Designing a minibinder against a Laribacter hongkongensis DUF2635 protein

The target was the DUF2635 domain-containing protein from Laribacter hongkongensis.

Target sequence: MKTILVIAAPGRVVPQLDLTRVITDAEAVEVPAHTWYLRHLRSGDLLPAEAGDKPAATQPATKRRKGA

Starting binder sequence: QREKELLKVFFRYAKQALKDIRSTSSSSGRARKIAERALRSLKKRAKEFGNSPYVEKFIRAFEILINNAGSDKKRIIEKLENFLDLLEYLISQ

Structure prediction before any mutation:
Amino acid sequence: MKTILVIAAPGRVVPQLDLTRVITDAEAVEVPAHTWYLRHLRSGDLLPAEAGDKPAATQPATKRRKGA
Amino acid sequence: QREKELLKVFFRYAKQALKDIRSTSSSSGRARKIAERALRSLKKRAKEFGNSPYVEKFIRAFEILINNAGSDKKRIIEKLENFLDLLEYLISQ
């Protein structure tokens, strides 16, 4: 099964399929492209994450788009 | 086997909650209250049945989904549908 990289939307958590772990807005997680995760992408509780983006991007709200 | 029977009970409760939410004309806090009532019922049934770590994680997953939905009726319906799909998958194992 193909994998996708996802992160929870700000302030959200999404249970992983095995229920032992959760996906948070602090850390991107590579998951199978399973219907469970695709539904959360469709609902907006998960967001696509780009390879190379780091969870450290959870810096203070002053980290806004400013032409960088 | 025993946990599968409890999951079937969870399925019926979540399905009833979805039915109740769909039949209300309100689009706000009532849907949330119905979902929260369903969550409380699931917790009670788990205690009466004799909890397992697996069942408790499943209840936590439901709680998380409902919290993500907030009080928006459409989102609550989506999360209940997701929960029902998860239950069907697990019951069929």
């Amino acid at each position: 099964m193909k994998t996708i990289l996802v992160i929870a939307a700000p302030g959200r958590v999404v249970p992983q399929l095995d229920l032992t772990r959760v996906i948070t807005d602090a850390e991107a997680v590579e998951v199978p492209a399973h219907t469970w995760y695709l539904r959360h992408l469709r609902s907006g509780d998960l967001l696509p994450a780009e390879a190379g983006d780091k969870p450290a991007a959870t810096q203070p709200a002053t980290k806004r788009r400013k032409g960088a | 086997q025993r946990e599968k029977e409890l999951l079937k009970v969870f399925f019926r409760y979540a399905k009833q909650a979805l039915k109740d939410i769909r039949s209300t004309s309100s689009s706000s806090g009532r849907a949330r209250k119905i979902a929260e009532r369903a969550l409380r019922s699931l917790k009670k049934r788990a205690k009466e049945f004799g909890n397992s770590p697996y069942v408790e994680k499943f209840i936590r997953a439901f709680e998380i989904l409902i919290n993500n939905a907030g009080s928006d009726k459409k989102r609550i319906i989506e999360k209940l549908e997701n929960f029902l799909d998860l239950l069907e998958y697990l019951i069929s194992q």

All the structures and outcomes here came from computed models of the binding interface, and none was measured.

The first variant was Lys57Asn/Leu86Met, in the binder's third and fourth helices. Neither original residue had identifiable partners, because the starting design could not be placed reliably on the target. With both mutations in place, the binder was predicted to roughly match the start. Its position was still uncertain, and the start remained the running best.

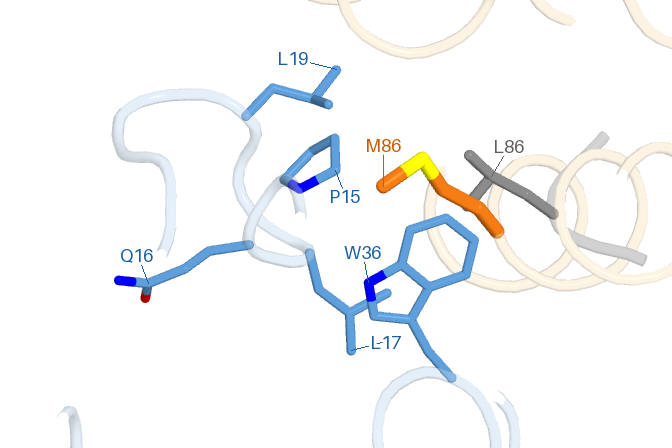
Leu86Met near target Leu17, Leu19 and Trp36, with the old side chain gray, the new one orange and target residues blue. Only one of the repeated predictions is pictured each time, with dashes for its possible hydrogen bonds; the description keeps to bonds found in a majority of the models.

Asp85Phe replaced an acidic residue in the fourth helix, also without known partners. Given this mutation, the binder was expected to bind far better. A defined pose appeared, with Phe85 against target His34, Thr35, Trp36 and Arg39. An aromatic ring can cover such broad side chains without the cost of stripping water from a carboxylate, which probably explained the gain. This became the running best.

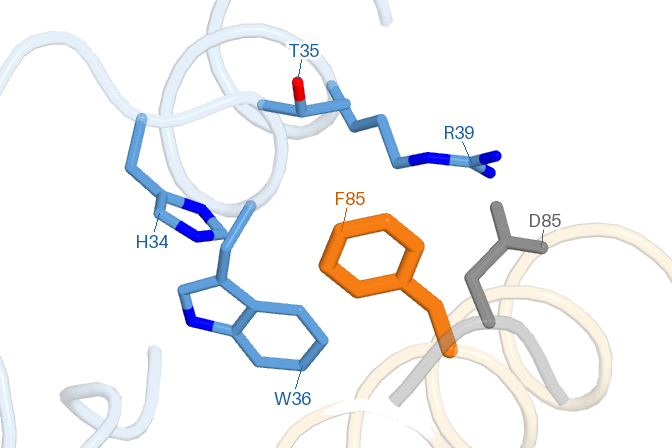
Asp85Phe with target His34, Thr35, Trp36 and Arg39.

Leu90Val shortened a side chain near the binder's C-terminus that rested on target Leu19. The predicted affinity about equaled that of the running best. Valine made no consistent contact with the target, suggesting that the leucine had contributed little. The mutation was not kept.

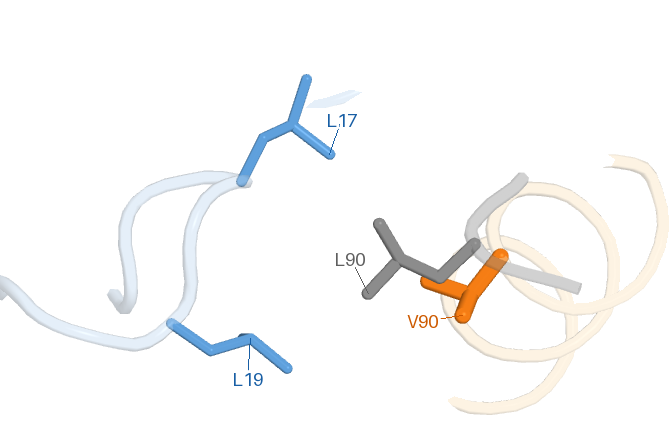
Leu90Val with target Leu17 and Leu19.

Arg75Asn/Leu86Phe altered two fourth-helix residues. Arg75 formed a salt bridge with target Asp45, despite lying near the similarly charged target Arg12, and Leu86 sat against target Leu19 and Trp36. The modelled interaction suffered badly, and the pose became unreliable. Losing the salt bridge or crowding the leucine's site could each have been responsible.

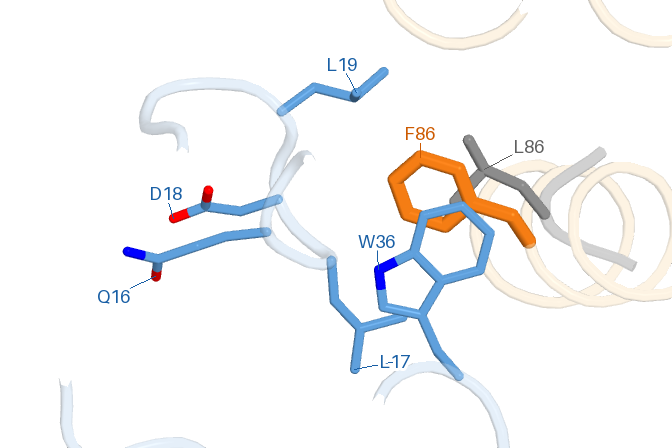
Leu86Phe with target Leu17, Leu19 and Trp36.

Asn68Val, in the third helix, replaced a residue that hydrogen-bonded to the backbone of target Val13. This lowered predicted affinity sharply and left no dependable pose. Valine's side chain cannot hydrogen-bond, so the binder had plausibly lost an anchor on that target loop.

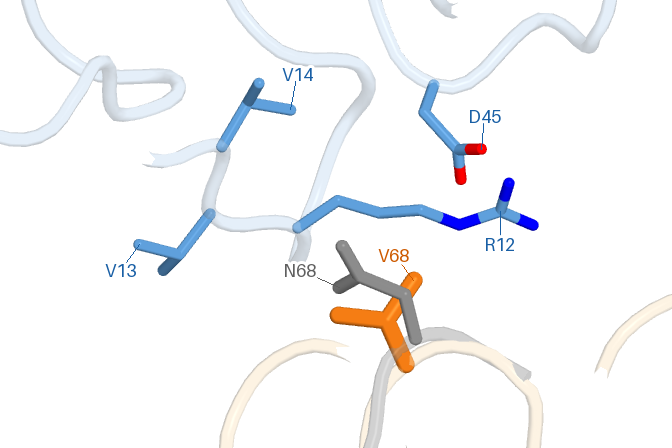
Asn68Val laid onto the earlier design's pose, with target Arg12, Val13, Val14 and Asp45.

In Leu65Ser/Glu78Tyr, the original leucine lay against target Trp36, while the glutamate only grazed target Ser43. With this pair, the binder was predicted to underperform the running best. Ser65 made no lasting contact, whereas Tyr78 reached target Arg39 and Ser43 and hydrogen-bonded to the Arg39 backbone. Binder Glu81 and Asn82 also engaged that arginine, but binder Ile64, Lys79 and Phe85 lost contacts with target Val13, His40 and His34, respectively. Uncovering the tryptophan may have outweighed the gains, though neither mutation was tested alone.

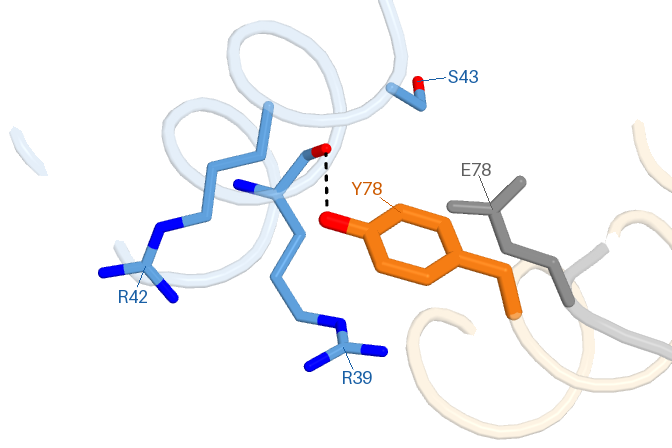
Glu78Tyr with target Arg39, Arg42 and Ser43.

Lys57Glu/Leu86Phe changed two residues that touched target Leu19, with Leu86 also meeting target Trp36. Given these mutations, the binder was expected to bind far worse. It could no longer be placed with confidence. Both variants containing Phe86 had now lost the pose, which cast suspicion on the larger ring, but the charge reversal at 57 could also have mattered.

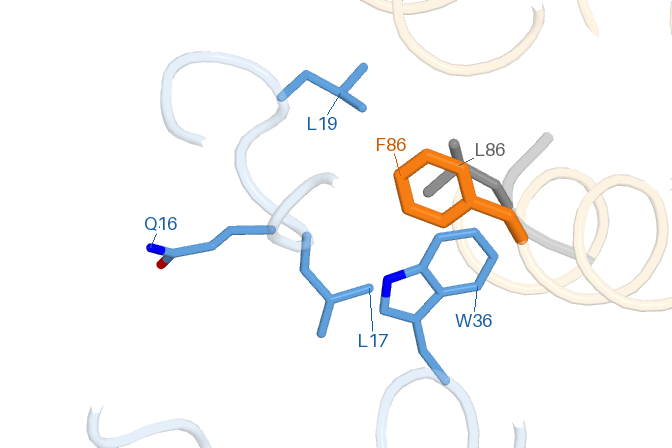
Leu86Phe with target Gln16, Leu17, Leu19 and Trp36.

Tyr89Ser removed a fourth-helix ring that leaned on target Leu17 and His34. The computed affinity trailed that of the running best. Serine kept neither contact, probably because it was too short to span the gap to those loop residues.

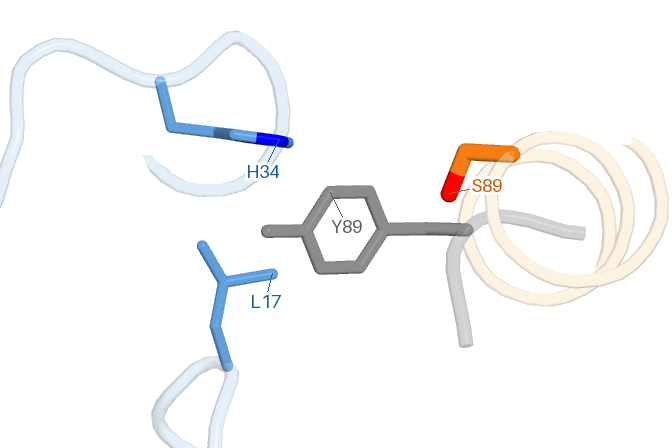
Tyr89Ser with target Leu17 and His34.

Lys57Val swapped the long side chain lying along target Leu19 for a short, branched one. The predicted interaction suffered. Valine still touched Leu19, so the contacts did not explain the drop. Its poor fit to helices was one possible cause.

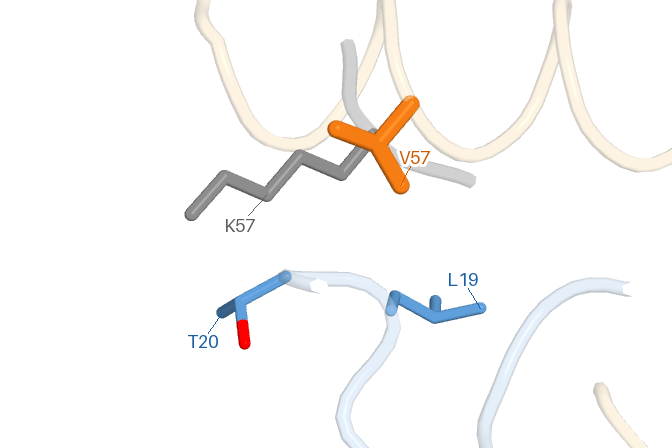
Lys57Val with target Leu19 and Thr20.

Lys79Asp/Phe85Pro replaced both the ring covering target His34, Thr35, Trp36 and Arg39 and a lysine that hydrogen-bonded to target His40 and paired with target Asp45. Together they lowered modelled affinity. The binder shifted: Asp79 formed a salt bridge with target Arg39, Pro85 had no stable partner, binder Tyr54 and Lys57 met target Thr20, and binder Phe83 met target Trp36. The new arrangement apparently did not make up for the lost ring and lysine contacts, and proline may also have bent the helix.

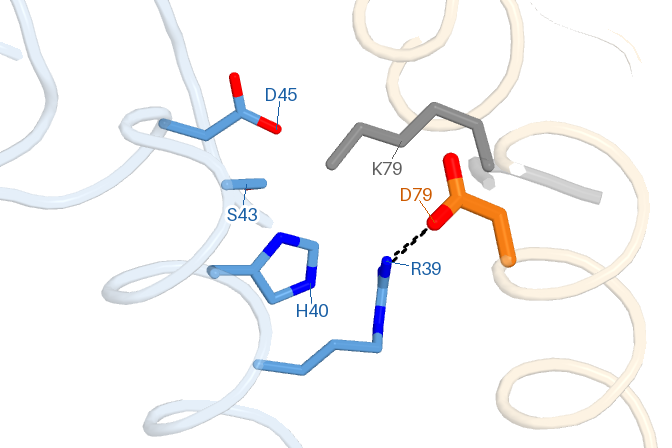
Lys79Asp with target Arg39, His40, Ser43 and Asp45.

Asn82Tyr/Leu86Ile changed neighbors on one face of the fourth helix. Asn82 touched target Trp36 and His40, and Leu86 touched target Leu19 and Trp36. With these mutations, the binder was predicted to fall far short of the running best. No trustworthy pose remained. Tyrosine's bulk or isoleucine's different branching may have spoiled the fit around the tryptophan.

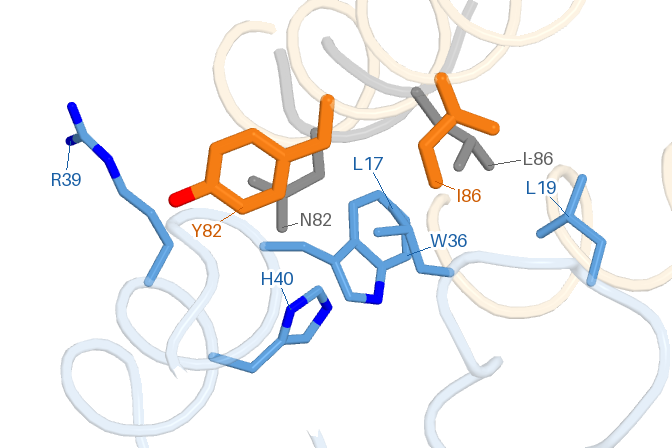
Asn82Tyr/Leu86Ile with target Leu19, Trp36, Arg39 and His40.

Asn68Leu put a nonpolar side chain of similar shape in place of the asparagine bonded to the target Val13 backbone. Given this mutation, the binder was expected to bind worse. Leu68 rested against target Arg12 and Asp45, while binder Lys79 and Leu86 gained packing with target His40 and Leu17, respectively. Leucine preserved a pose where valine had not, but both lacked the hydrogen bond, and extra packing seemed unable to replace it.

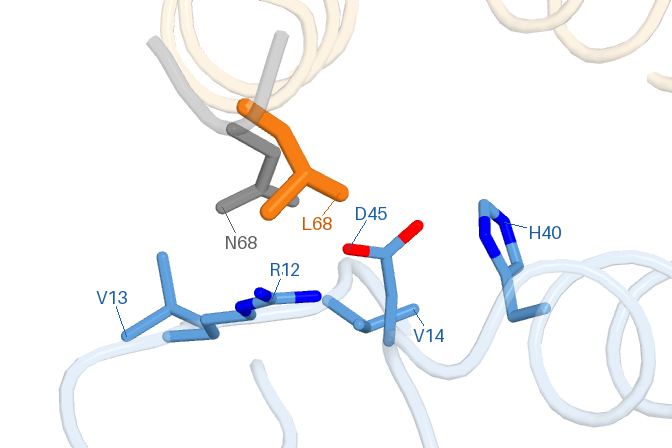
Asn68Leu with target Arg12, Val13, His40 and Asp45.

Phe58Asn/Leu65Tyr altered two hydrophobic third-helix residues, which contacted target Leu19 and Trp36, respectively. The predicted affinity trailed the running best by a wide margin, and the binder's placement became uncertain. Asparagine would cover a leucine poorly, and tyrosine might crowd the tryptophan, but their effects could not be separated.

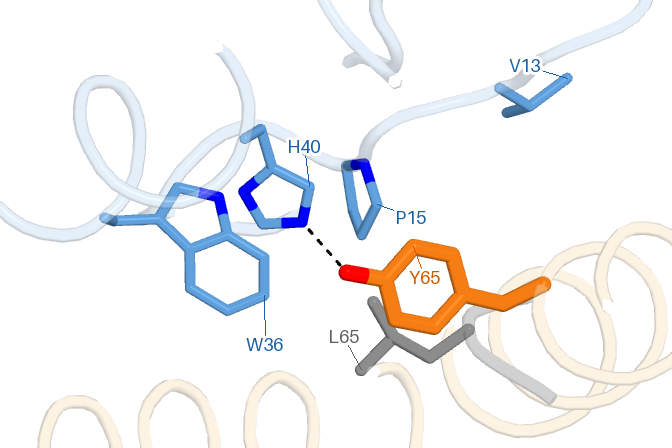
Leu65Tyr with target Val13, Pro15, Trp36 and His40.

Leu90Tyr exchanged the leucine resting on target Leu19 for a longer, aromatic residue. The modelled interaction benefited greatly. Tyr90 retained that contact and added a hydrogen bond to the backbone of target Leu17, although binder Lys79 lost its bond to target His40. Since valine had changed little here, the gain probably came from tyrosine's reach and hydroxyl group. This became the running best, carrying Asp85Phe/Leu90Tyr.

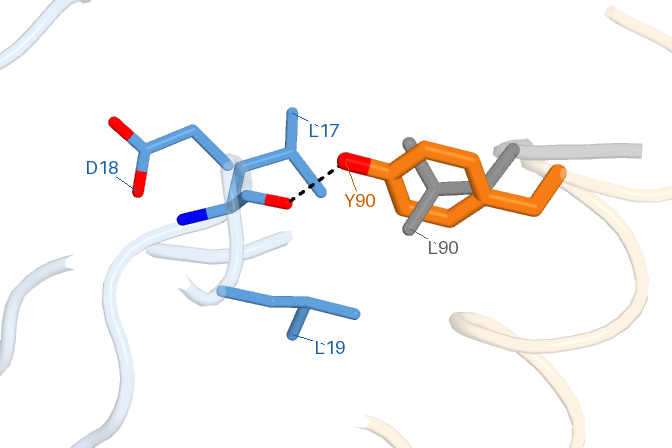
Leu90Tyr with target Leu17, Asp18 and Leu19.

Glu81Pro changed a mid-helix residue that only brushed target Arg39. It cut predicted affinity steeply. Proline brushed the same residue, so the contacts offered no explanation. It lacks the backbone NH that a helix needs, however, and may have distorted the stretch carrying binder Asn82, Phe85 and Leu86.

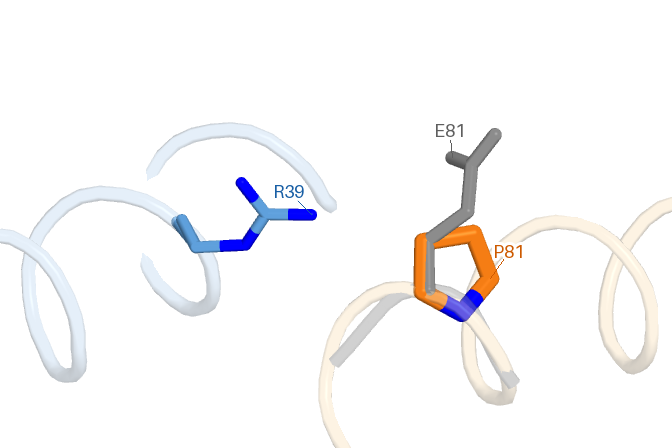
Glu81Pro with target Arg39.

Phe85Asn put a small polar group in place of the ring on target His34, Thr35, Trp36 and Arg39. With it, the binder was predicted to underperform the running best severely. Asn85 touched only Arg39. Binder Asn82 moved its hydrogen bond from target Arg39 to His40, and binder Glu78 let go of target Ser43. Like the original aspartate, asparagine seemed too small and polar for this patch.

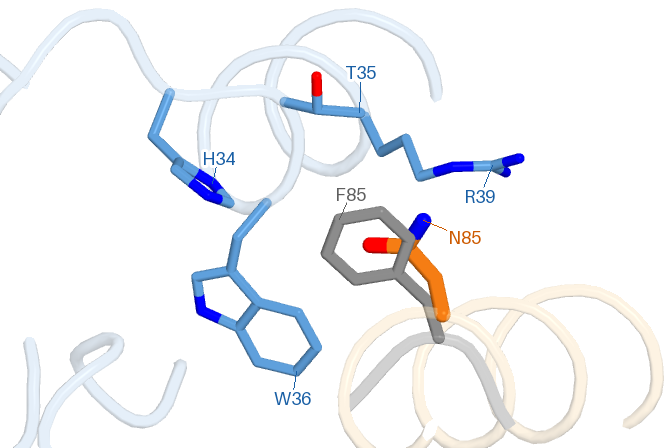
Phe85Asn with target His34, Thr35, Trp36 and Arg39.

Phe85Met replaced the same ring with a flexible hydrophobic chain. Given this mutation, the binder was expected to bind worse, though less drastically than with asparagine. Met85 held target Thr35 and Trp36 but missed His34 and Arg39. Binder Lys79 regained its hydrogen bond to target His40, while binder Asn82 lost its bond to target Arg39. Hydrophobicity appeared to supply only part of what the flat ring offered.

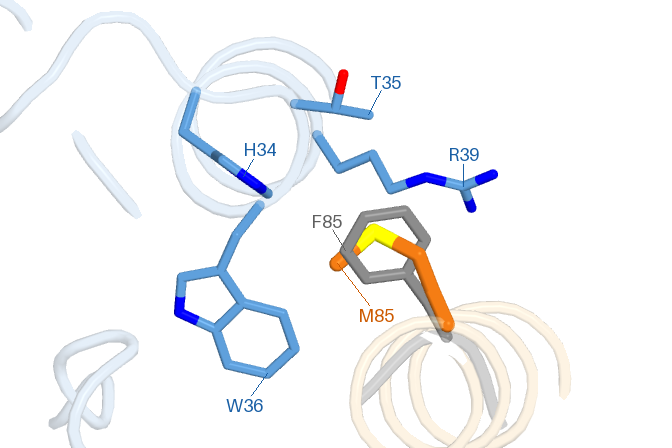
Phe85Met with target His34, Thr35, Trp36 and Arg39.

Ala61Lys lengthened a small third-helix residue nestled against target Pro15. The computed affinity fell far below that of the running best. Lys61 still touched Pro15, reached target Leu19 and hydrogen-bonded to the backbones of target Leu19 and Arg21, and binder Tyr54 also met Leu19. However, binder Asn68 lost contact with target Arg12, Glu78 with target Ser43, and Asn82 its bond to target Arg39. The long chain probably levered the binder out of its close fit elsewhere.

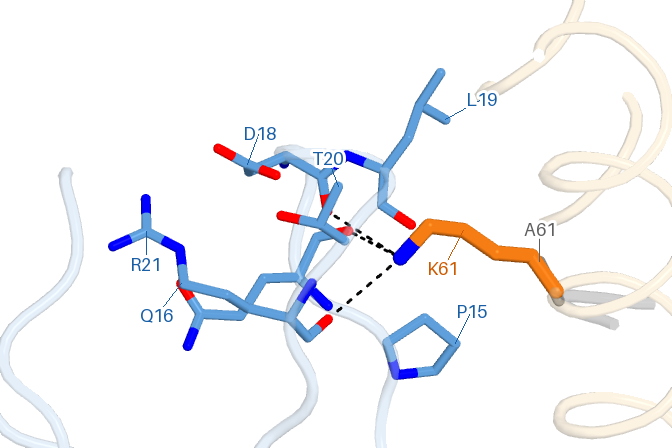
Ala61Lys with target Pro15, Leu19, Thr20 and Arg21.

In Lys57Arg/Asn82Asp, the original lysine lay along target Leu19, and the asparagine touched target Trp36 and His40 while hydrogen-bonding to target Arg39. The predicted interaction benefited. Arg57 kept Leu19 and extended to target Thr20, while Asp82 kept its packing and formed a salt bridge with Arg39. Both preserved the general shape of the old residue while adding something, and either could have driven the gain. This became the running best.

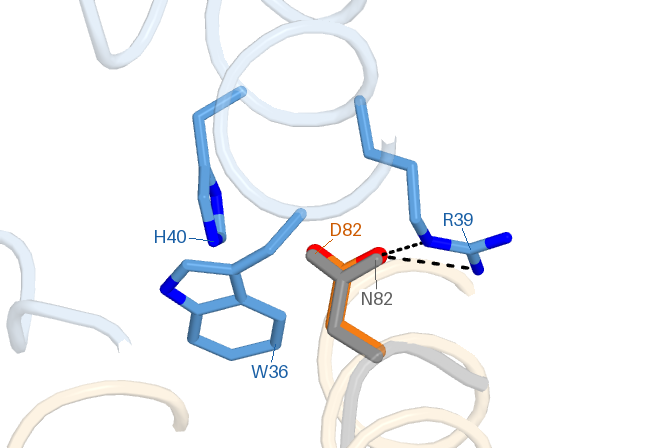
Asn82Asp with target Trp36, Arg39 and His40.

That variant was the best overall. It carried Lys57Arg/Asn82Asp/Asp85Phe/Leu90Tyr, had a confidently modelled interface, and was predicted to bind far better than the start.

Final binder sequence: QREKELLKVFFRYAKQALKDIRSTSSSSGRARKIAERALRSLKKRAKEFGNSPYVERFIRAFEILINNAGSDKKRIIEKLEDFLFLLEYYISQ

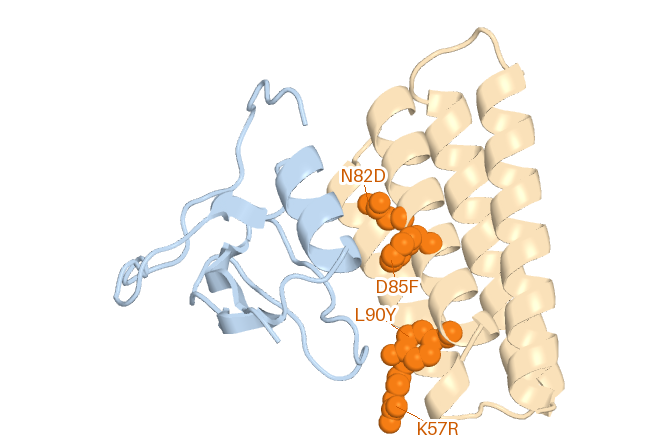
The whole final complex, with the target pale blue, the binder pale orange and side chains that differ from the start as orange spheres.

For this target, the predictions favored aromatic residues along the binder's fourth helix: Phe85 over target His34, Thr35, Trp36 and Arg39, Tyr89 against target Leu17 and His34, and Tyr90 on target Leu19 with a hydrogen bond to the Leu17 backbone. On the third helix, they favored a small residue at 61 against target Pro15, asparagine at 68 for the target Val13 backbone, and a long basic side chain at 57 beside target Leu19.

The best model also used binder Phe58, Ile64, Leu65 and Leu86 to cover the hydrophobic surface of target Val13, Pro15, Leu19 and Trp36. Its charges were complementary, with binder Asp82 facing target Arg39 and binder Arg75 and Lys79 facing target Asp45. None of these positions was changed alone, so their individual importance was less certain.

The predictions argued against proline within the fourth helix, small polar residues at 85 or 89, nonpolar replacements at 68, valine at 57 and a long side chain at 61, and more tentatively against bulky rings at 65, 82 or 86. New contacts tended to help predicted binding only when the existing fit survived.